# Editing a nanobody against methylmalonyl-CoA mutase

Our target was methylmalonyl-CoA mutase, a vitamin B12-dependent enzyme. Here is its sequence, which may represent a single domain: MGDEKRIKVLVAKPGLDGHDRGAKVVAQALKAAGMEVIYSGLHKTVDQIVNIAIQEDVDVIGLSIMSGAHIPISQKLFKRLAEKGITDKAVFVGGVIPGQDIPKLMEIGVTGVFPGGTPLSETIAFLKKTAKRV

The site spanned helices, strands and their connecting loops. Facing it was this 118-residue nanobody: QVQLVESGGGLVQPGGSLRLSCVASGFIFDVLYMNWFRQAPGKEREFVAGVMVYISYPYYADSVKGRFTVSRDDAKNTVYLQMNSLKPEDTGVYYCKRTYPDGGESLWGQGTQVTVSS

This is the structural model for those sequences.
Amino acid sequence: MGDEKRIKVLVAKPGLDGHDRGAKVVAQALKAAGMEVIYSGLHKTVDQIVNIAIQEDVDVIGLSIMSGAHIPISQKLFKRLAEKGITDKAVFVGGVIPGQDIPKLMEIGVTGVFPGGTPLSETIAFLKKTAKRV
Amino acid sequence: QVQLVESGGGLVQPGGSLRLSCVASGFIFDVLYMNWFRQAPGKEREFVAGVMVYISYPYYADSVKGRFTVSRDDAKNTVYLQMNSLKPEDTGVYYCKRTYPDGGESLWGQGTQVTVSS
Repeated sequence: MGDEKRIKVLVAKPGLDGHDRGAKVVAQALKAAGMEVIYSGLHKTVDQIVNIAIQEDVDVIGLSIMSGAHIPISQKLFKRLAEKGITDKAVFVGGVIPGQDIPKLMEIGVTGVFPGGTPLSETIAFLKKTAKRV
Repeated sequence: QVQLVESGGGLVQPGGSLRLSCVASGFIFDVLYMNWFRQAPGKEREFVAGVMVYISYPYYADSVKGRFTVSRDDAKNTVYLQMNSLKPEDTGVYYCKRTYPDGGESLWGQGTQVTVSS
């Protein structure tokens, strides 16, 4: 096999959510699990997130959304990815996500949804299994 | 044969319980989602509950949270829906659905009827 490139993850908080403690904890756990992590900071637009993801050539875009805007933000993200012909990045959504919205996010194209309370070890295991998918 | 087969439906009084089974054939549980949907006559299918199989993470529609529980038995390739405190509005045909994270081809079962009535 040779050396495998480490999984590179962008952790982003789109929109007006000012609470970044959970996203920073997730970012630290991903780093401890051997991933390369870019934390974008607060209040990024979808366009900024896509541009960072392209510029950094990430494998995974992880959105932390507490605002309830997870459906429209995800729809916009996938529209922008499609416009740029990007099909090789997995998208994960975490935060305050009602259970009934999980299948809606999956229909948009989201690879994994991790509402608050999902154990970090399980989130990491799922991300590692799915991060190289097309 | 790749298929999903639901069972365990029936007629039950309000406040009663039922346990539905969804048996998978022709594939094994790995990185996939198993969801329960239900459909009342004249209405669209609506999400009920599901599980991220790889990590055994269950999730629920708000209308059933606290009353319904999803579980699984990997040795039997089966997902269960335990329905407690049933109400007339829970009446419908219950379907299980396999979904892959990458949006691959979905698979539906044939459904099992649940009727909650006095």

Numbering runs sequentially along each chain, without an antibody scheme. All the structures and outcomes were computed, and none was checked in the laboratory.

At the start, binder Val31, Tyr33, Tyr54 and Ile55 gathered around target Phe126, while Met52 and Tyr57 of CDR2 reached the target's stretch from Val113 to Thr118. Binder Phe47, Tyr59 and Asp62 met the target helix bearing Gly99, Gln100, Ile102 and Pro103. Each round began from the best design so far and was judged against it.

## 1. Y57N

Y57N, in CDR2, gave a predicted gain and was carried forward. The tyrosine had rested against target Pro115 and Thr118, whereas asparagine hydrogen-bonded to the backbone of target Gly117. Binder Ser56 also gained hydrogen bonds to target Glu122, and binder Pro101 reached target Phe126. A small polar side chain may have suited this loop's exposed backbone better than a ring.

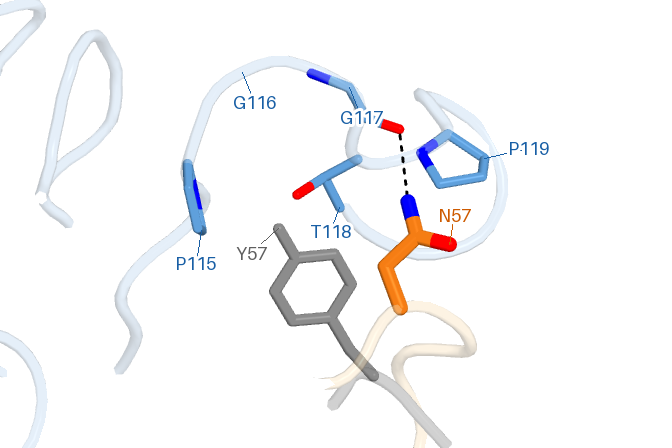
Y57N, with the old side chain in gray, the new in orange, and target Pro115 through Pro119 in blue. Here and below, any dashes link polar atoms that lie close in one sampled model; the text follows the consensus of the predictions, so the two can differ.

## 2. S56D/N57Y

For S56D/N57Y, the predicted effect was negative, and we kept neither edit. The restored tyrosine traded the bond to target Gly117 for contact with Pro115. Aspartate lost serine's bonds to target Glu122, plausibly through repulsion between acids, although undoing the previous edit could itself explain the loss.

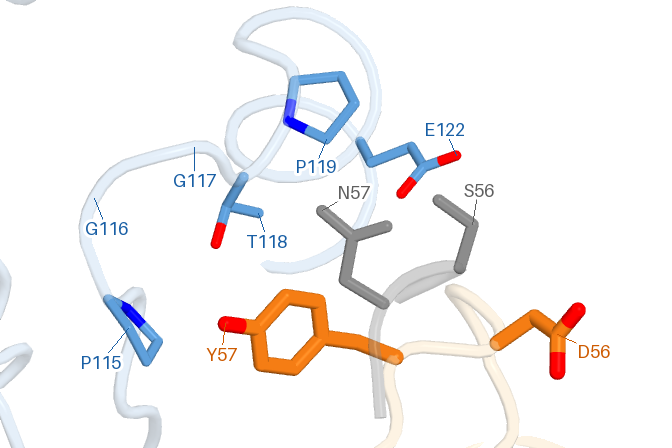
S56D/N57Y beside target Pro115 through Pro119 and Glu122.

## 3. V31W

V31W, in CDR1, left the prediction essentially unchanged and was not adopted. Like valine, tryptophan lay against target Phe126 and Lys129, but it exchanged Thr130 for Ala125. Binder Asn57 gained a bond to target Thr118, while binder Tyr54 lost its hold on target Phe126 and Lys129. These changes may have cancelled out.

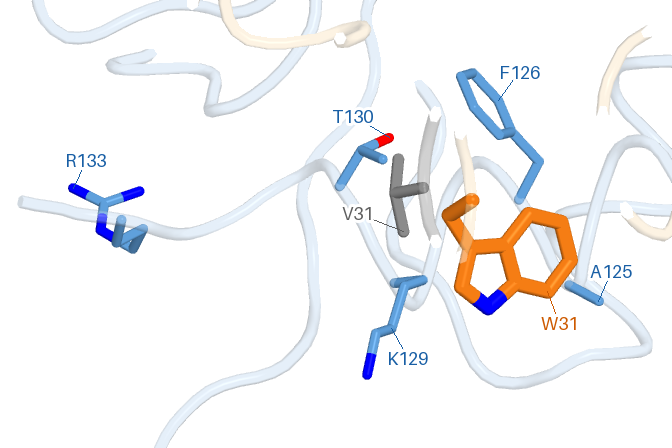
V31W with target Ala125, Phe126, Lys129 and Thr130.

## 4. Y54R

A large predicted loss followed Y54R, which was set aside. The CDR2 tyrosine had leaned on target Phe126 and Lys129. The variant could not be placed reliably, so we can only suspect that, in this setting, losing the ring and adding positive charge near a lysine was costly.

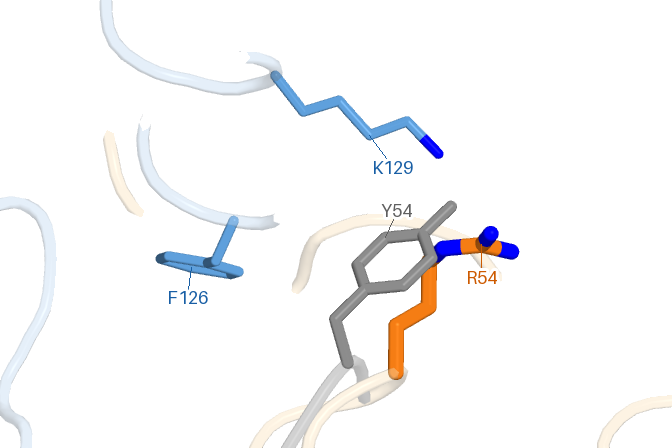
Y54R with target Phe126 and Lys129.

## 5. N35R/S56G

N35R/S56G had a strongly negative predicted effect and was discarded. Binder Asn35 had only grazed target Pro103, while binder Ser56 had bonded to target Glu122. Crowding by arginine or removal of the serine hydroxyl might have hurt, but no trustworthy arrangement emerged to tell us.

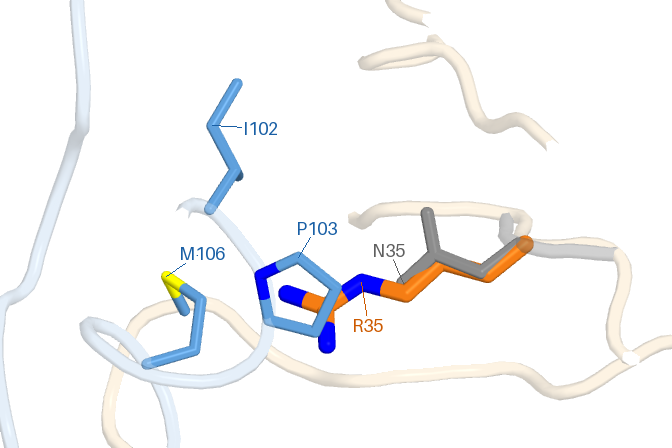
N35R, laid onto the earlier design's pose, near target Ile102, Pro103 and Met106.

## 6. Y59F

Y59F produced a predicted loss, so tyrosine stayed. Both rings contacted target Gly99 and Ile102, but elsewhere binder Tyr33 lost its bond to the backbone of target Thr111. The edit removed only a hydroxyl, whose apparent value the local contacts did not explain.

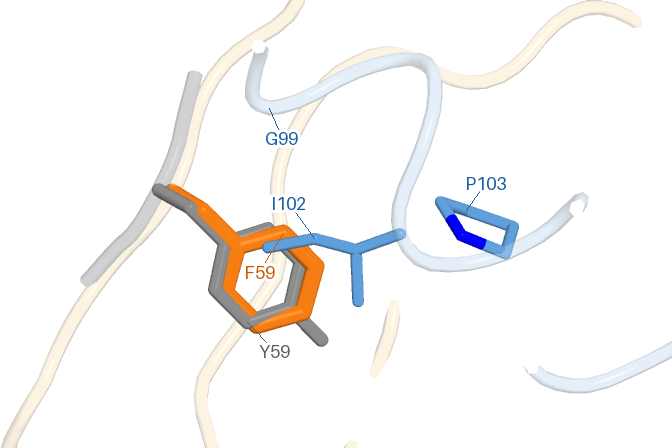
Y59F beside target Gly99, Ile102 and Pro103.

## 7. Y54R/I55L

With Y54R/I55L came a large predicted loss, and the pair was dropped. Arginine gave up tyrosine's contacts with target Phe126 and Lys129 and found no stable partner. Leucine stayed against target Glu122 but exchanged Phe114 for Phe126. A new salt bridge from binder Lys97 to target Glu107 evidently did not compensate.

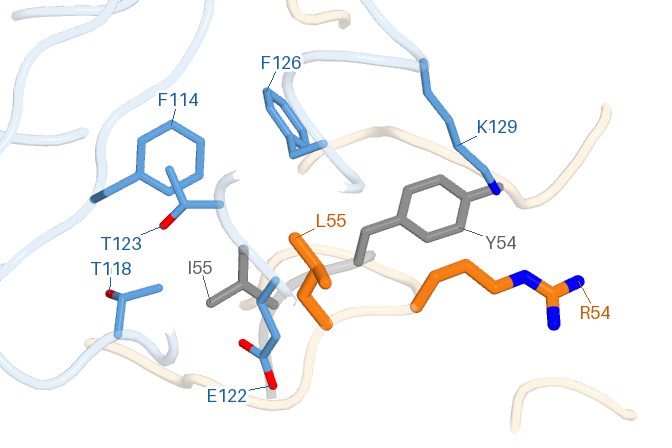
Y54R/I55L with target Phe114, Glu122, Phe126 and Lys129.

## 8. S56G/G104L

The predicted effect of S56G/G104L was strongly negative, and neither edit was retained. Glycine lost serine's bonds to target Glu122, and binder Pro101 left target Phe126. CDR3 position 104 made no lasting contact before or after. The missing serine was a plausible cause, though it was not isolated.

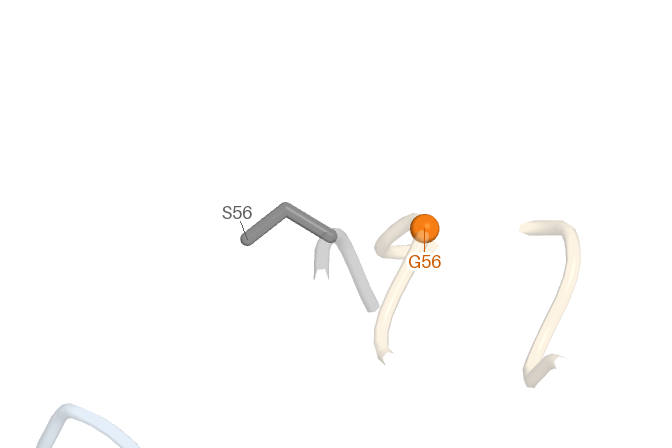
S56G, with the old binder laid onto the new pose and no target residue close enough to draw.

## 9. V31W/Y54R

V31W/Y54R yielded a predicted gain and became the best design so far. Tryptophan covered target Ala125, Phe126 and Lys129, while arginine merely brushed Glu122. Binder Asn57 gained a bond to target Thr118, although contacts with target Phe114 and binder Tyr33's bond to target Thr111 disappeared.

Separately, these edits had been neutral and strongly negative. Perhaps tryptophan displaced binder Tyr54 from their shared patch, as round 3 suggested, leaving that ring dispensable.

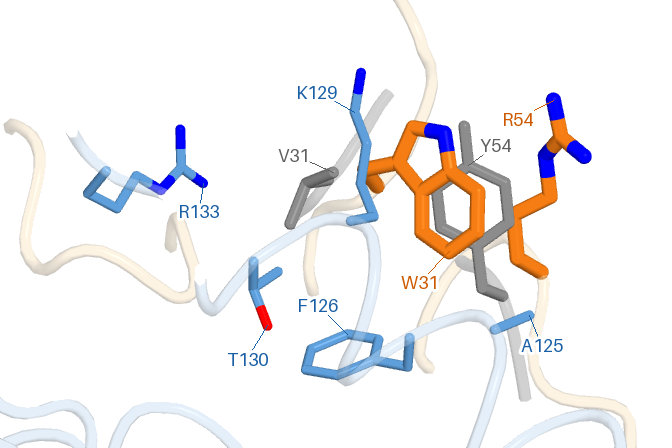
V31W/Y54R with target Ala125, Phe126, Lys129 and Thr130.

## 10. Y59F

On this new background, Y59F brought a large predicted loss and was rejected. Phenylalanine preserved the contacts with target Gly99 and Ile102, but the binder's framework Phe37 parted from target Pro103. The hydroxyl may have helped seat the nanobody indirectly.

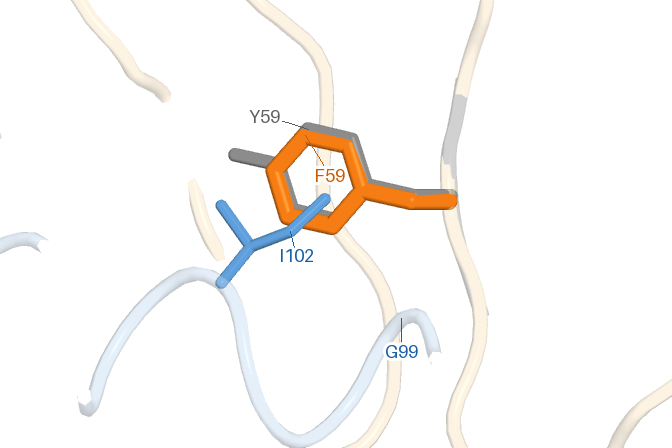
Y59F beside target Gly99 and Ile102.

## 11. W31D/D102H

W31D/D102H had a negative predicted effect and went no further. The new aspartate formed a salt bridge with target Lys129 but abandoned Ala125 and Phe126. In CDR3, histidine replaced a salt bridge to target Arg133 with hydrogen bonds to that residue and the Thr130 backbone. Binder Arg54 also came near the like-charged target Lys129. The new polar contacts perhaps could not repay the lost aromatic cover.

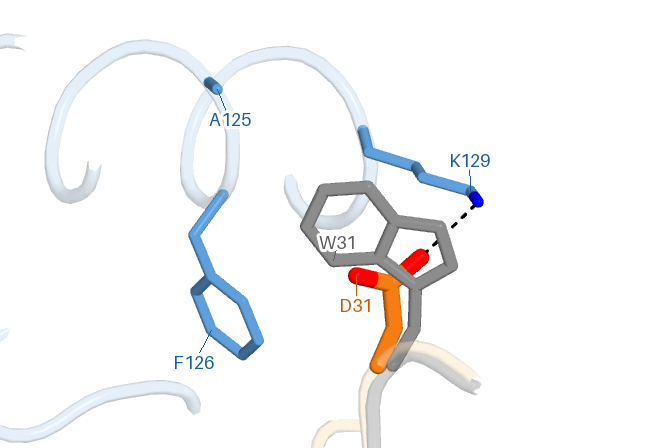
W31D with target Ala125, Phe126 and Lys129.

## 12. D102R

For D102R, the predicted effect was positive, and the edit was kept. Aspartate's salt bridge with target Arg133 went, but arginine lay along target Ala90 and Thr111 and hydrogen-bonded to the backbone of Thr130 and Ala131. Carbonyls at a helix's end often welcome a positively charged donor, which may explain the preference.

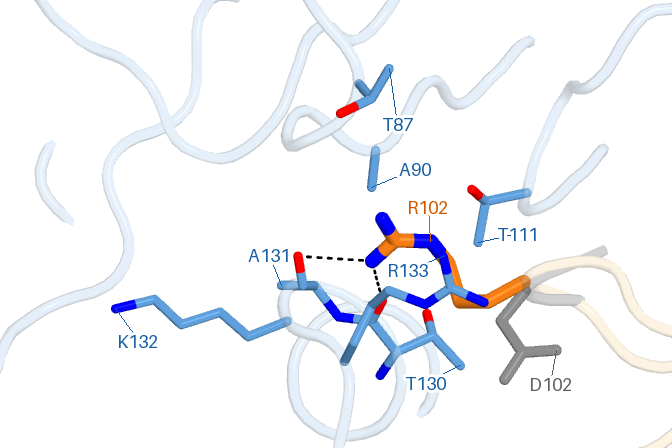
D102R among target Ala90, Thr111, Thr130, Ala131 and Arg133.

## 13. Y33F/P101V

Y33F/P101V led to a predicted loss and was left behind. Phenylalanine still touched target Met106 but could not make the bond that tyrosine by now formed with the Val113 backbone. Valine retained proline's contacts with target Phe126 and Thr130 while losing Thr111. Either edit could have been responsible.

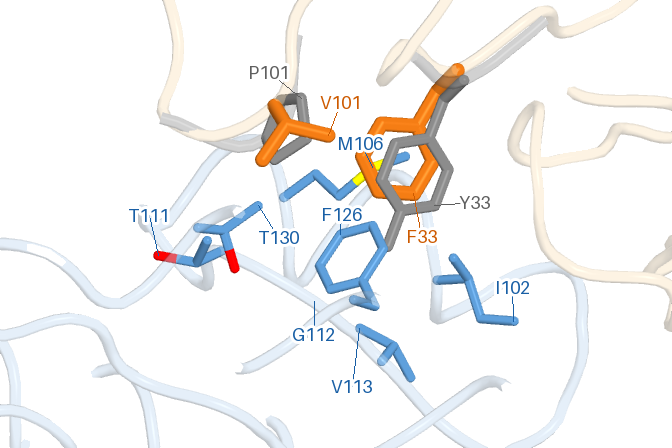
Y33F/P101V with target Met106, Thr111, Val113, Phe126 and Thr130.

## 14. Y59I

The predicted effect of Y59I was strongly negative, so tyrosine remained. Isoleucine still met target Ile102, but binder Tyr33 lost its bond to target Val113. As with phenylalanine, hydrophobic contact alone seemed insufficient here.

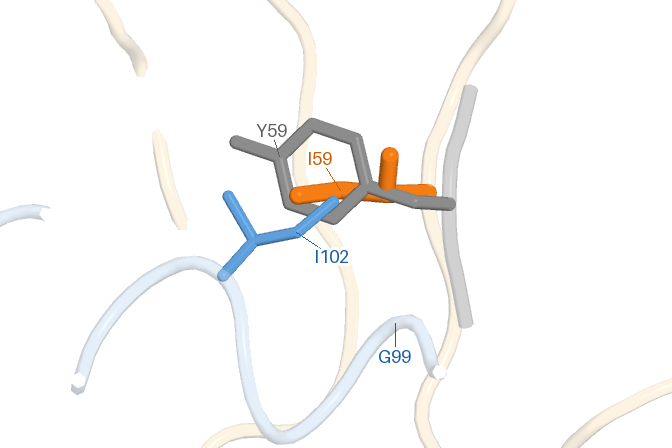
Y59I beside target Gly99 and Ile102.

## 15. N35L

N35L caused a large predicted loss and was not kept. Leucine pressed against target Met106, which asparagine had only skimmed. Meanwhile, binder Ile55 shifted from target Phe114 to Phe126, and binder Asn57 lost its packing against target Thr118. A bulkier side chain here may have disturbed the wider fit.

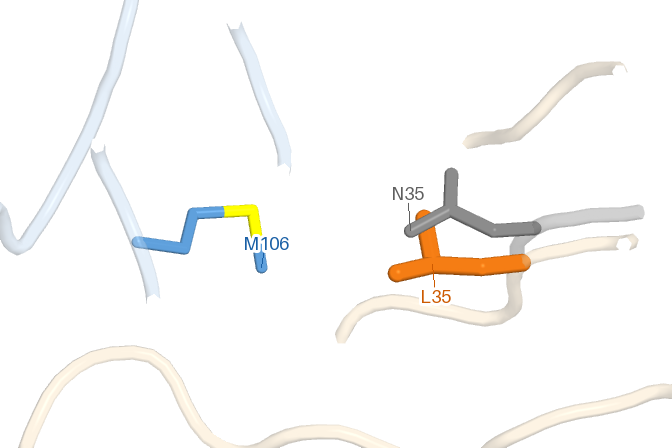
N35L next to target Met106.

## 16. G104K

G104K was about neutral in the predictions, and glycine stayed. Neither residue engaged the target consistently. Binder Thr99 and Pro101 lost contact with target Met106 and Thr111, respectively, at no evident cost.

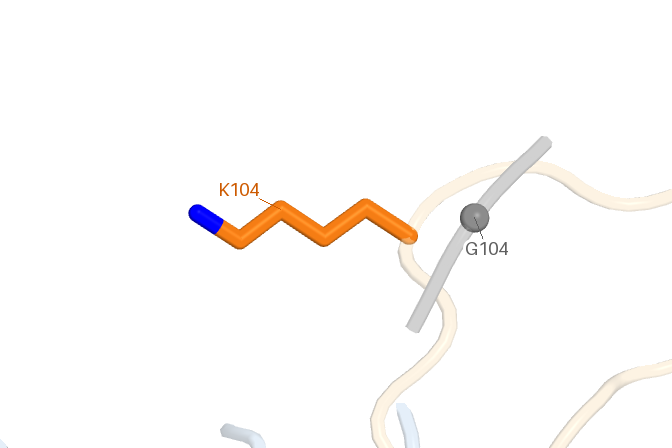
G104K, with no target residue near enough to draw.

## 17. Y33N/Y59F

Y33N/Y59F resulted in a large predicted loss and was discarded. Asparagine scarcely reached target Met106 and lost tyrosine's bond to Val113, while phenylalanine kept target Ile102 and added Gly99. Binder Arg102 also lost its bond to target Ala131. Since Y59F had hurt by itself, the share due to Y33N remained unclear.

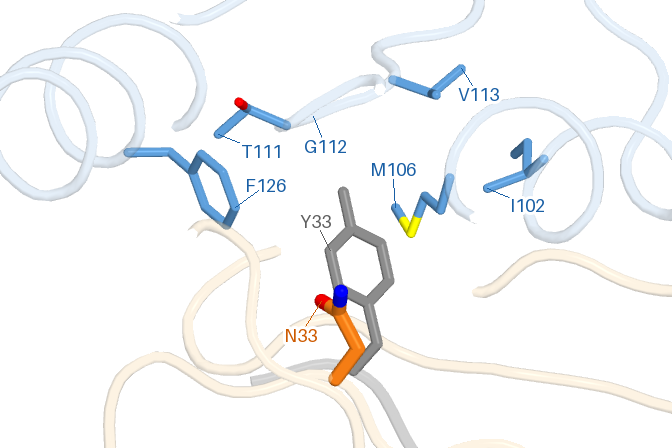
Y33N with target Ile102, Met106, Val113 and Phe126.

## The resulting design

The best design overall carried V31W/Y54R/Y57N/D102R, a large predicted gain over the start, with moderate confidence in its modelled interface. Its sequence was: QVQLVESGGGLVQPGGSLRLSCVASGFIFDWLYMNWFRQAPGKEREFVAGVMVRISNPYYADSVKGRFTVSRDDAKNTVYLQMNSLKPEDTGVYYCKRTYPRGGESLWGQGTQVTVSS

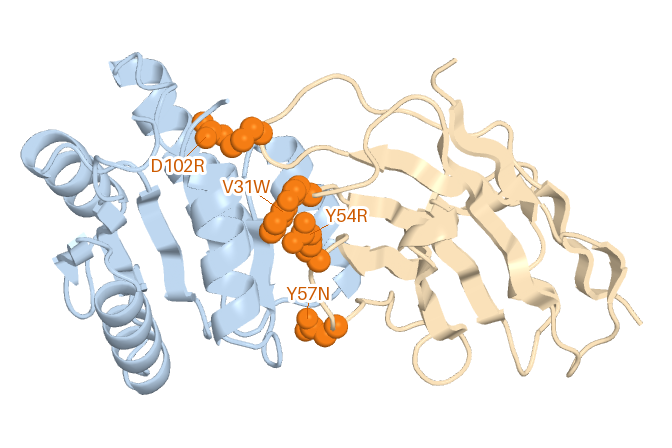
The whole final complex, with the target pale blue, the binder pale orange and the changed side chains as orange spheres.

## What this target wants from a binder

The predictions favored a broad aromatic residue at binder position 31, over target Ala125, Phe126 and Lys129, though tryptophan helped only together with binder Arg54. They favored small hydrogen-bonding side chains in CDR2, with Ser56 facing target Glu122 and Asn57 facing the target loop at Gly117 and Thr118. In CDR3, they preferred a long donor, Arg102, reaching the backbone of target Thr130 and Ala131.

They also favored keeping binder Tyr59 against target Ile102 and, less certainly, binder Tyr33 against target Met106 and Val113. Binder Pro101 contacted target Thr111, Phe126 and Thr130, while framework Phe37, Phe47 and Asp62 held the target helix around Gln100 and Pro103.

In the binder, the predictions argued against replacing Tyr59 with a purely hydrophobic residue, enlarging Asn35, or introducing Arg54 without Trp31. Removing Ser56 also looked unfavorable, although that was only ever tried alongside another edit.